# Designing a minibinder for a Jeotgalibacillus HeH/LEM domain-containing protein

This site asks a binder to cover hydrophobic side chains while also accommodating nearby acidic groups and exposed backbone, which are costly to bury without hydrogen-bond partners. The target is a HeH/LEM domain-containing protein from Jeotgalibacillus, possibly just one domain of it, and the binder has 87 residues. All structures and binding effects here are computed rather than measured, and may be mistaken.

Target: MKVTVKDTAVVYNGKRYEPKASLEVDEKHFNENLFSKNEAASSPNDEETDYFGFTAEQLEKVSNDKLKAFLDKEGIEYKSSDKKEDFINLIVGE

Starting binder: SLRMMALAAIEEAKESVEEISKQVDSMSKADLISNIEATQQSINELISLRRRYLASGDAEKSILNEMLPYIHAYIKLLHRLEKKLNQ

The two are predicted to dock like this:
């Protein structure tokens, strides 16, 4: 399981981890006083999110810069004159 | 080759989306659940294949552009199946 070191540095498997460092530990070695559980199986930010599963309403809340970055990553062309509605339509297939 | 896989996936999507679309209104609850799972799997596979093809460096833009409307068609079909299930 992936965890983040709380306020106290820990040594795990012969390596020292400072506070706020992330590491993977066995569930039976998890200690809530030393680690916080990374709920962030979702915590890479929106840039790694697969927008193909989003609705148009959800995509309207996403910045144009993020929509363009996703389109660039996916190899989907858009025009310099395109607006948010156009980026959304390229993602959802209007 | 990834190109041949992409072309095959496009043809499979054409047939699959059309056939499932014809049946949605007559599906039982069990059939809807099964087809939701199958359609989600098809979406994931098509997106993954398109990403792999794009990353290969040899991808033809025309084929990449042809794959995209089928990703969209599968997603629209998925939403239709989910809506029917929740009636």

The binder's second helix lies against target D50, F52, E74 and G75. Its third helix meets target F52, I76, E77 and the stretch from L90 to G93. Each mutant is compared with the working design, the best found up to that point.

## I75K

Binder I75, on the third helix, packs against target F52. Lysine here is predicted to strengthen binding and enters the working design. It hydrogen-bonds to the target's F52 backbone and rests on V92, although binder H72 loses its bond to target I91. Lysine probably fits because it combines a nonpolar stem with a hydrogen-donating tip.

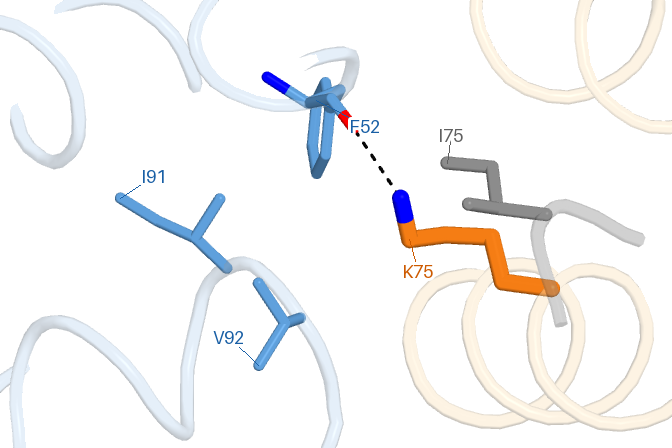
I75K beside target F52, I91 and V92, with the old side chain gray, the new one orange and target residues blue. Dashes in these pictures mark polar contacts in a single prediction; the discussion ignores those that don't recur across predictions.

## I71L

Binder I71, one turn earlier, now has no consistent target contact. With leucine, predicted binding is essentially unchanged, and I71 stays. L71 reaches target F52 while binder L68 loses it, so one contact may simply replace another.

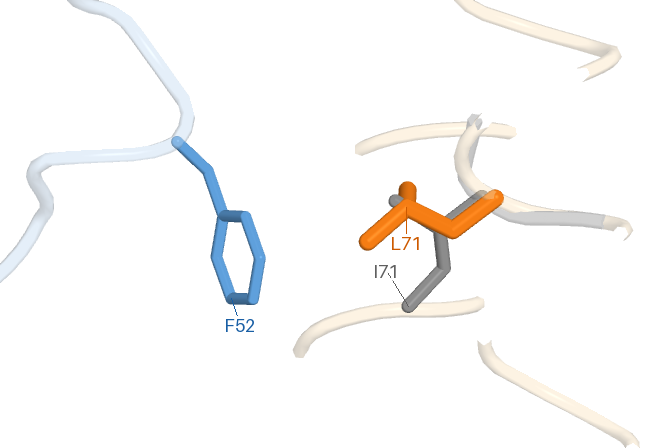
I71L near target F52, with the old binder superimposed on the new pose.

## I47T, R50F and L54Y

On the binder's second helix, I47 touches target F52, R50 hydrogen-bonds to the target's E74 backbone, and L54 lies on target E74 and G75. Together these mutations are predicted to weaken binding greatly, and they are dropped. No reliable pose emerges, and this mutant alone cannot identify the cause.

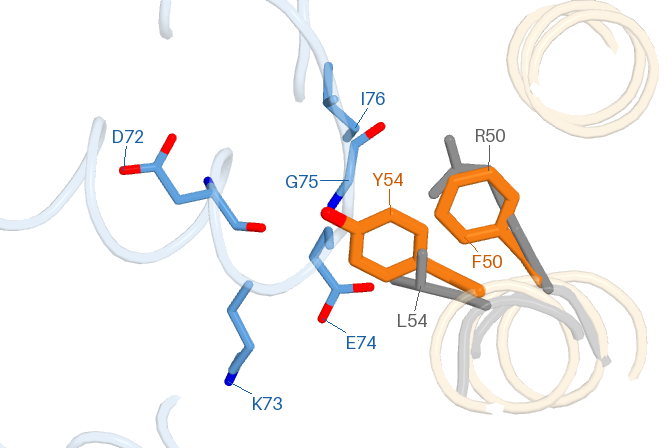
L54Y and R50F placed on the earlier design's pose, near target D72 through I76.

## R50I

Here binder R50, the partner of the target's E74 backbone, changes alone. Predicted binding is much weaker, so arginine stays. The complex has no dependable pose, plausibly because isoleucine cannot donate a side-chain hydrogen bond. The preceding mutant's phenylalanine shares that limitation.

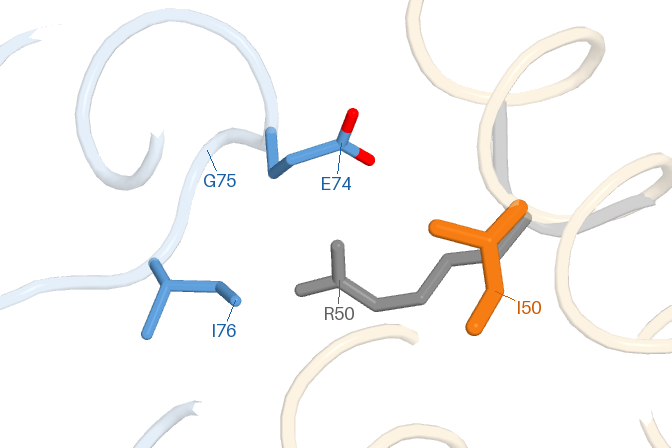
R50I placed on the earlier design's pose, near target E74, G75 and I76.

## R51F

Binder R51 forms salt bridges with target D50 and E74 and also packs against E74. With phenylalanine, the modelled interface deteriorates severely, and R51 is retained. The mutant's placement is uncertain, but removing a positive charge between two acids is a likely cause.

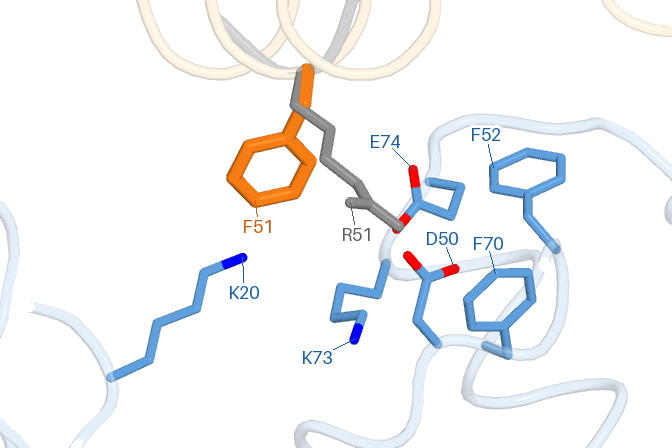
R51F placed on the earlier design's pose, near target D50, F52, K73 and E74.

## I47Y, L54N and L68I

Binder I47 touches target F52, binder L54 covers target E74 and G75, and binder L68 sits against target F52 and I76. The combination is predicted to be very harmful and is discarded. Three packing residues change at once and no trustworthy pose results, so their effects cannot be separated.

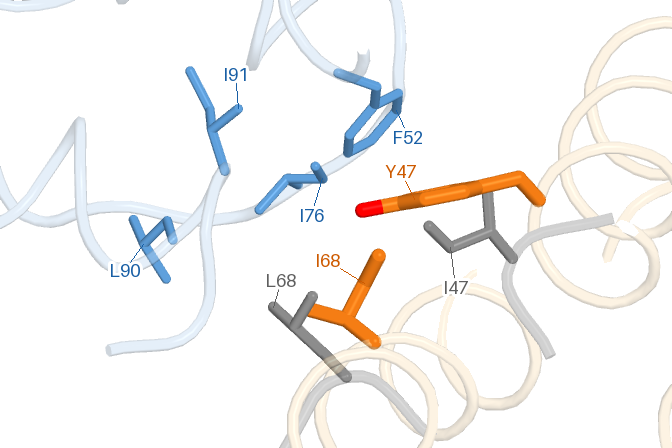
L68I and I47Y with target F52, I76, L90 and I91.

## L54Y

Binder L54, lying over target E74 and G75, now changes by itself. Tyrosine is predicted to be harmless, without a clear gain, so leucine stays. The ring covers the same two residues, suggesting spare room. The earlier mutant containing L54Y therefore probably owed its result to I47T, R50F or the combination.

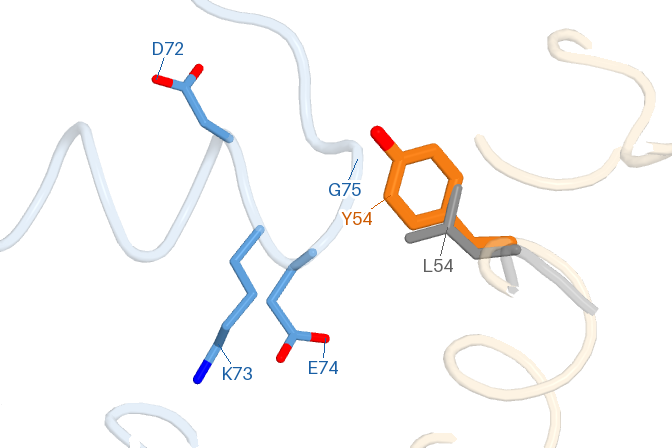
L54Y beside target D72, K73, E74 and G75.

## H79R

Binder H79, farther along the third helix, has no persistent target contact. Predicted binding is improved with arginine, which joins the working design. R79 hydrogen-bonds to the target's V92 backbone and forms a salt bridge with E94, while binder H72 loses contact with target V92. The longer, charged side chain apparently reaches groups that histidine cannot.

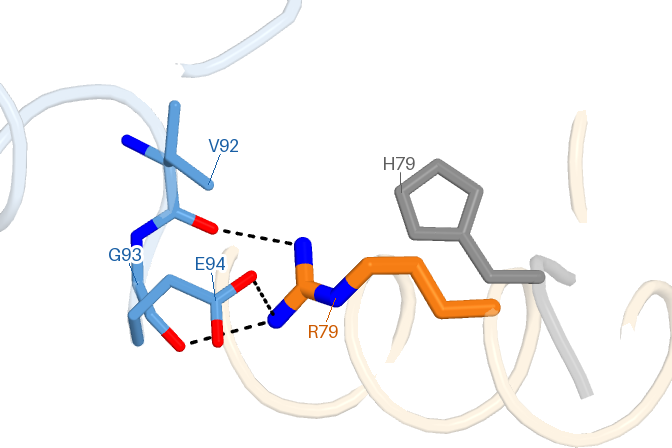
H79R beside target V92, G93 and E94.

## H72Y

Binder H72 hydrogen-bonds to the target's L90 backbone and packs against L90 and G93. Tyrosine is predicted to weaken binding and is not kept. It preserves those contacts, but binder L68 separates from target F52. The larger ring may disturb neighboring packing.

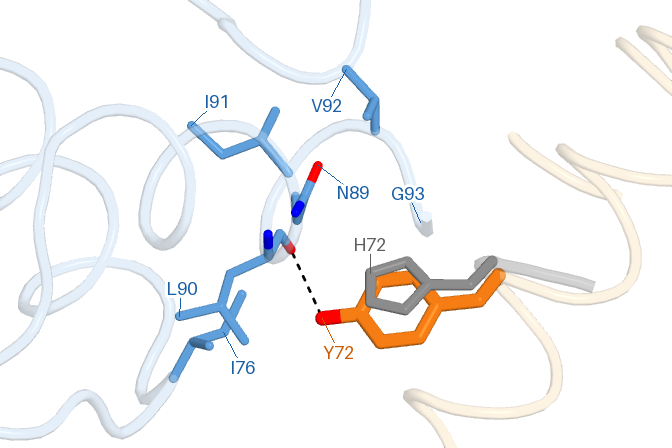
H72Y with target I76 and N89 through G93.

## K75F

Binder K75 bonds to the target's F52 backbone and leans on V92. Predicted binding is weaker with phenylalanine, so lysine remains. The ring packs against target F52 and G53 but cannot supply lysine's hydrogen bond. Binder R50 and R79 also lose backbone bonds to target G75 and V92, respectively, and binder H72 shifts its contacts. The added packing seems too little compensation.

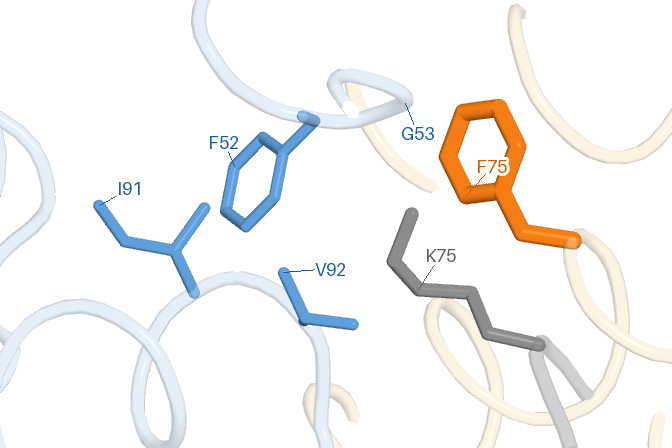
K75F among target F52, G53, I91 and V92.

## D58N, K61Q and P69L

Binder K61 forms a salt bridge with target E77, while binder D58, in a loop, and P69, in the third helix, have no regular target contacts. The modelled interface improves, and all three mutations are carried forward. Q61 hydrogen-bonds to the target's G75 backbone and packs on E77. N58 and L69 still make no steady contact, and binder R79 loses its salt bridge to target E94. The new bond, one fewer negative charge near an acidic target, or a helix freed of proline could each contribute, but none is isolated.

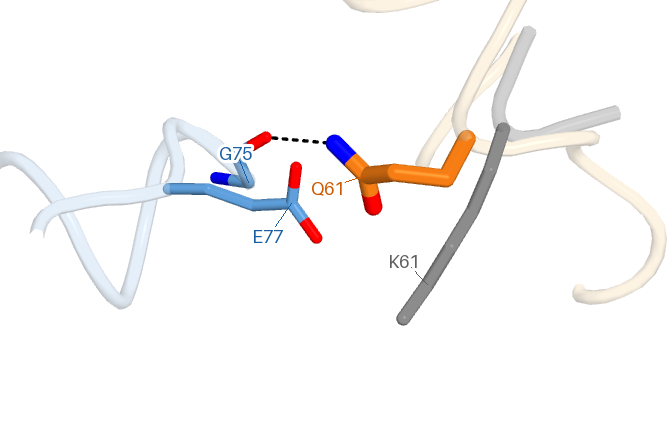
K61Q beside target G75 and E77.

## K76N

Binder K76 only grazes target G93 and E94. Asparagine leaves predicted binding about the same and is not adopted. It bonds to the target's G93 backbone, while binder R79 gives up its own bond there and regains target E94. This looks like an even exchange.

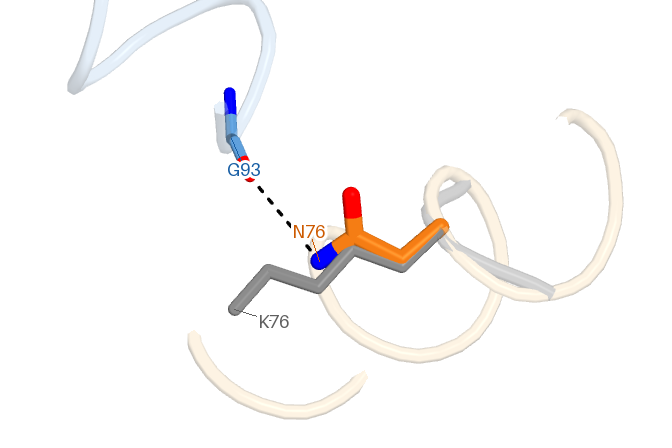
K76N near target G93, with the old binder superimposed on the new pose.

## H72Q

Binder H72 again supplies a bond to the target's L90 backbone and packing on L90 and G93. Glutamine is predicted to be harmless but no better, so histidine stays. Q72 keeps the bond and the G93 contact, suggesting that a modestly sized donor suffices without a ring.

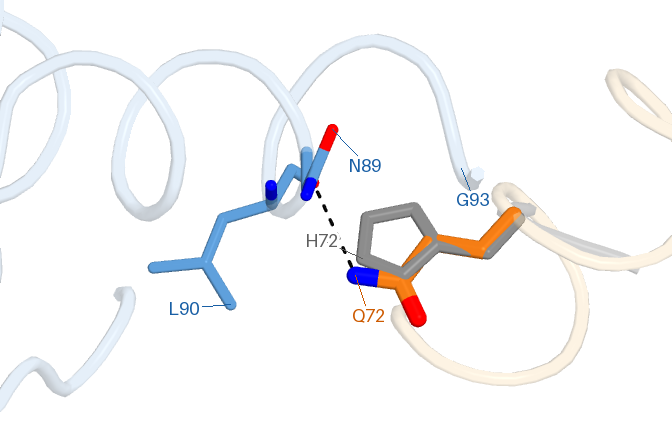
H72Q near target N89, L90 and G93, with the old binder superimposed on the new pose.

## L68V

Binder L68 spans target F52 and I76. Predicted binding is reduced with valine, and leucine is retained. V68 touches only I76, probably because it is too short to reach both. Binder L54 also loses target G75, and the return of binder R79's salt bridge to target E94 does not compensate.

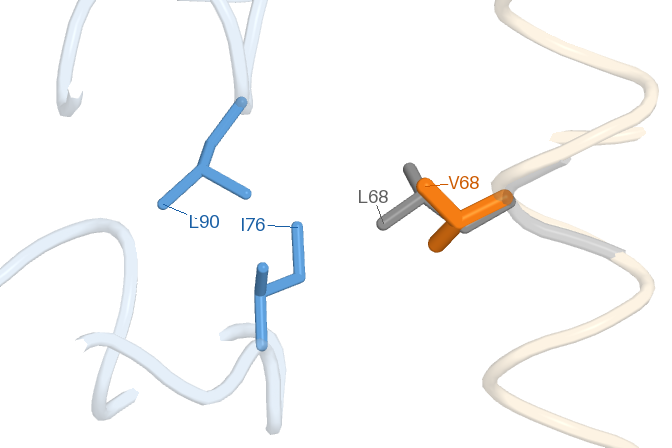
L68V near target I76 and L90, with the old binder superimposed on the new pose.

## K75Y

Binder K75, which bonds to the target's F52 backbone and touches V92, now becomes tyrosine. This is predicted to weaken binding sharply, and the working design is unchanged. Like phenylalanine, the ring lies on target F52 and G53, and the same three backbone bonds disappear. Its hydroxyl apparently cannot stand in for lysine's amine, though the contacts do not explain why it fares worse than phenylalanine.

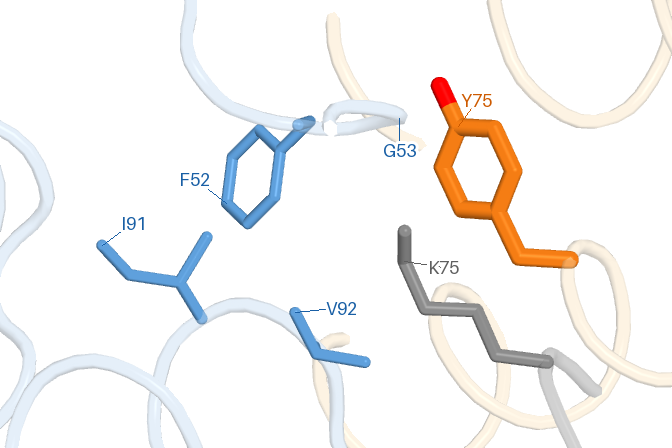
K75Y among target F52, G53, I91 and V92.

## H72M

Methionine replaces binder H72, which bonds to and packs against target L90 and touches G93. The mutation is predicted to be harmful and is left out. M72 contacts target F52, I91 and G93 but makes no hydrogen bond, and binder K75 loses target V92. With the glutamine and tyrosine results, this suggests that both polarity and size matter here.

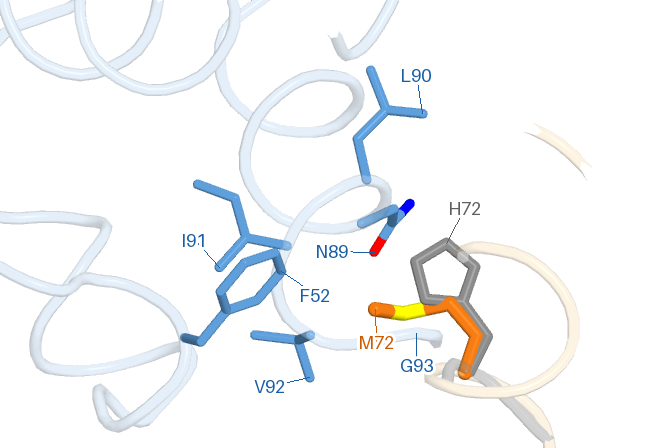
H72M near target F52 and N89 through G93, with the old binder superimposed on the new pose.

## What this target wants

The best design carries D58N, K61Q, P69L, I75K and H79R. Its predicted binding is much stronger than the starting binder's, and its interface is modelled with confidence.

Final binder: SLRMMALAAIEEAKESVEEISKQVDSMSKADLISNIEATQQSINELISLRRRYLASGNAEQSILNEMLLYIHAYKKLLRRLEKKLNQ

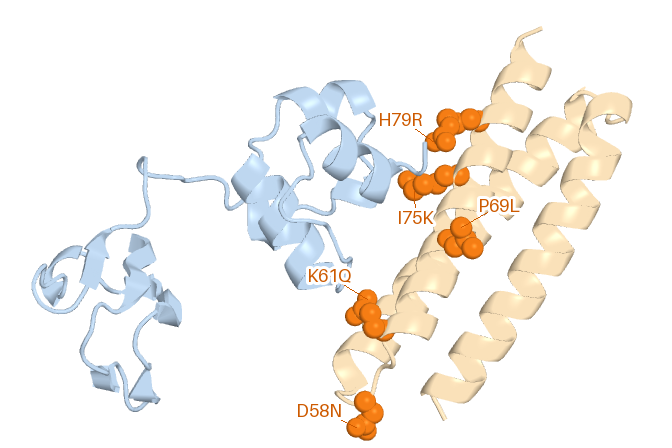
The final complex, with the target pale blue, the binder pale orange and the side chains that differ from the start as orange spheres.

The predictions favor a small hydrophobic center surrounded by side chains that donate hydrogen bonds to the target's backbone. At the center, binder I47 and L68 cover target F52, with L68 also reaching target I76. Binder position 54 accepts leucine or tyrosine over target E74 and G75.

Around them, the models favor binder R50 for the target's E74 and G75 backbone, and binder R51 for the target acids D50 and E74. Binder position 75 suits lysine, bonding to the target's F52 backbone, and position 72 suits histidine or glutamine, bonding to that of L90. Binder R79 serves the backbone of target V92 and G93, while its salt bridge to E94 appears dispensable. Binder Q61 and N65 meet target G75 and E77, although Q61 is supported only alongside N58 and L69, and N65 is untested.

The predictions argue against hydrophobic replacements for binder R50 or R51, aromatic rings at 75, tyrosine or methionine at 72, and shortening L68 to valine. They favor keeping the polar contacts over trading them for more nonpolar surface.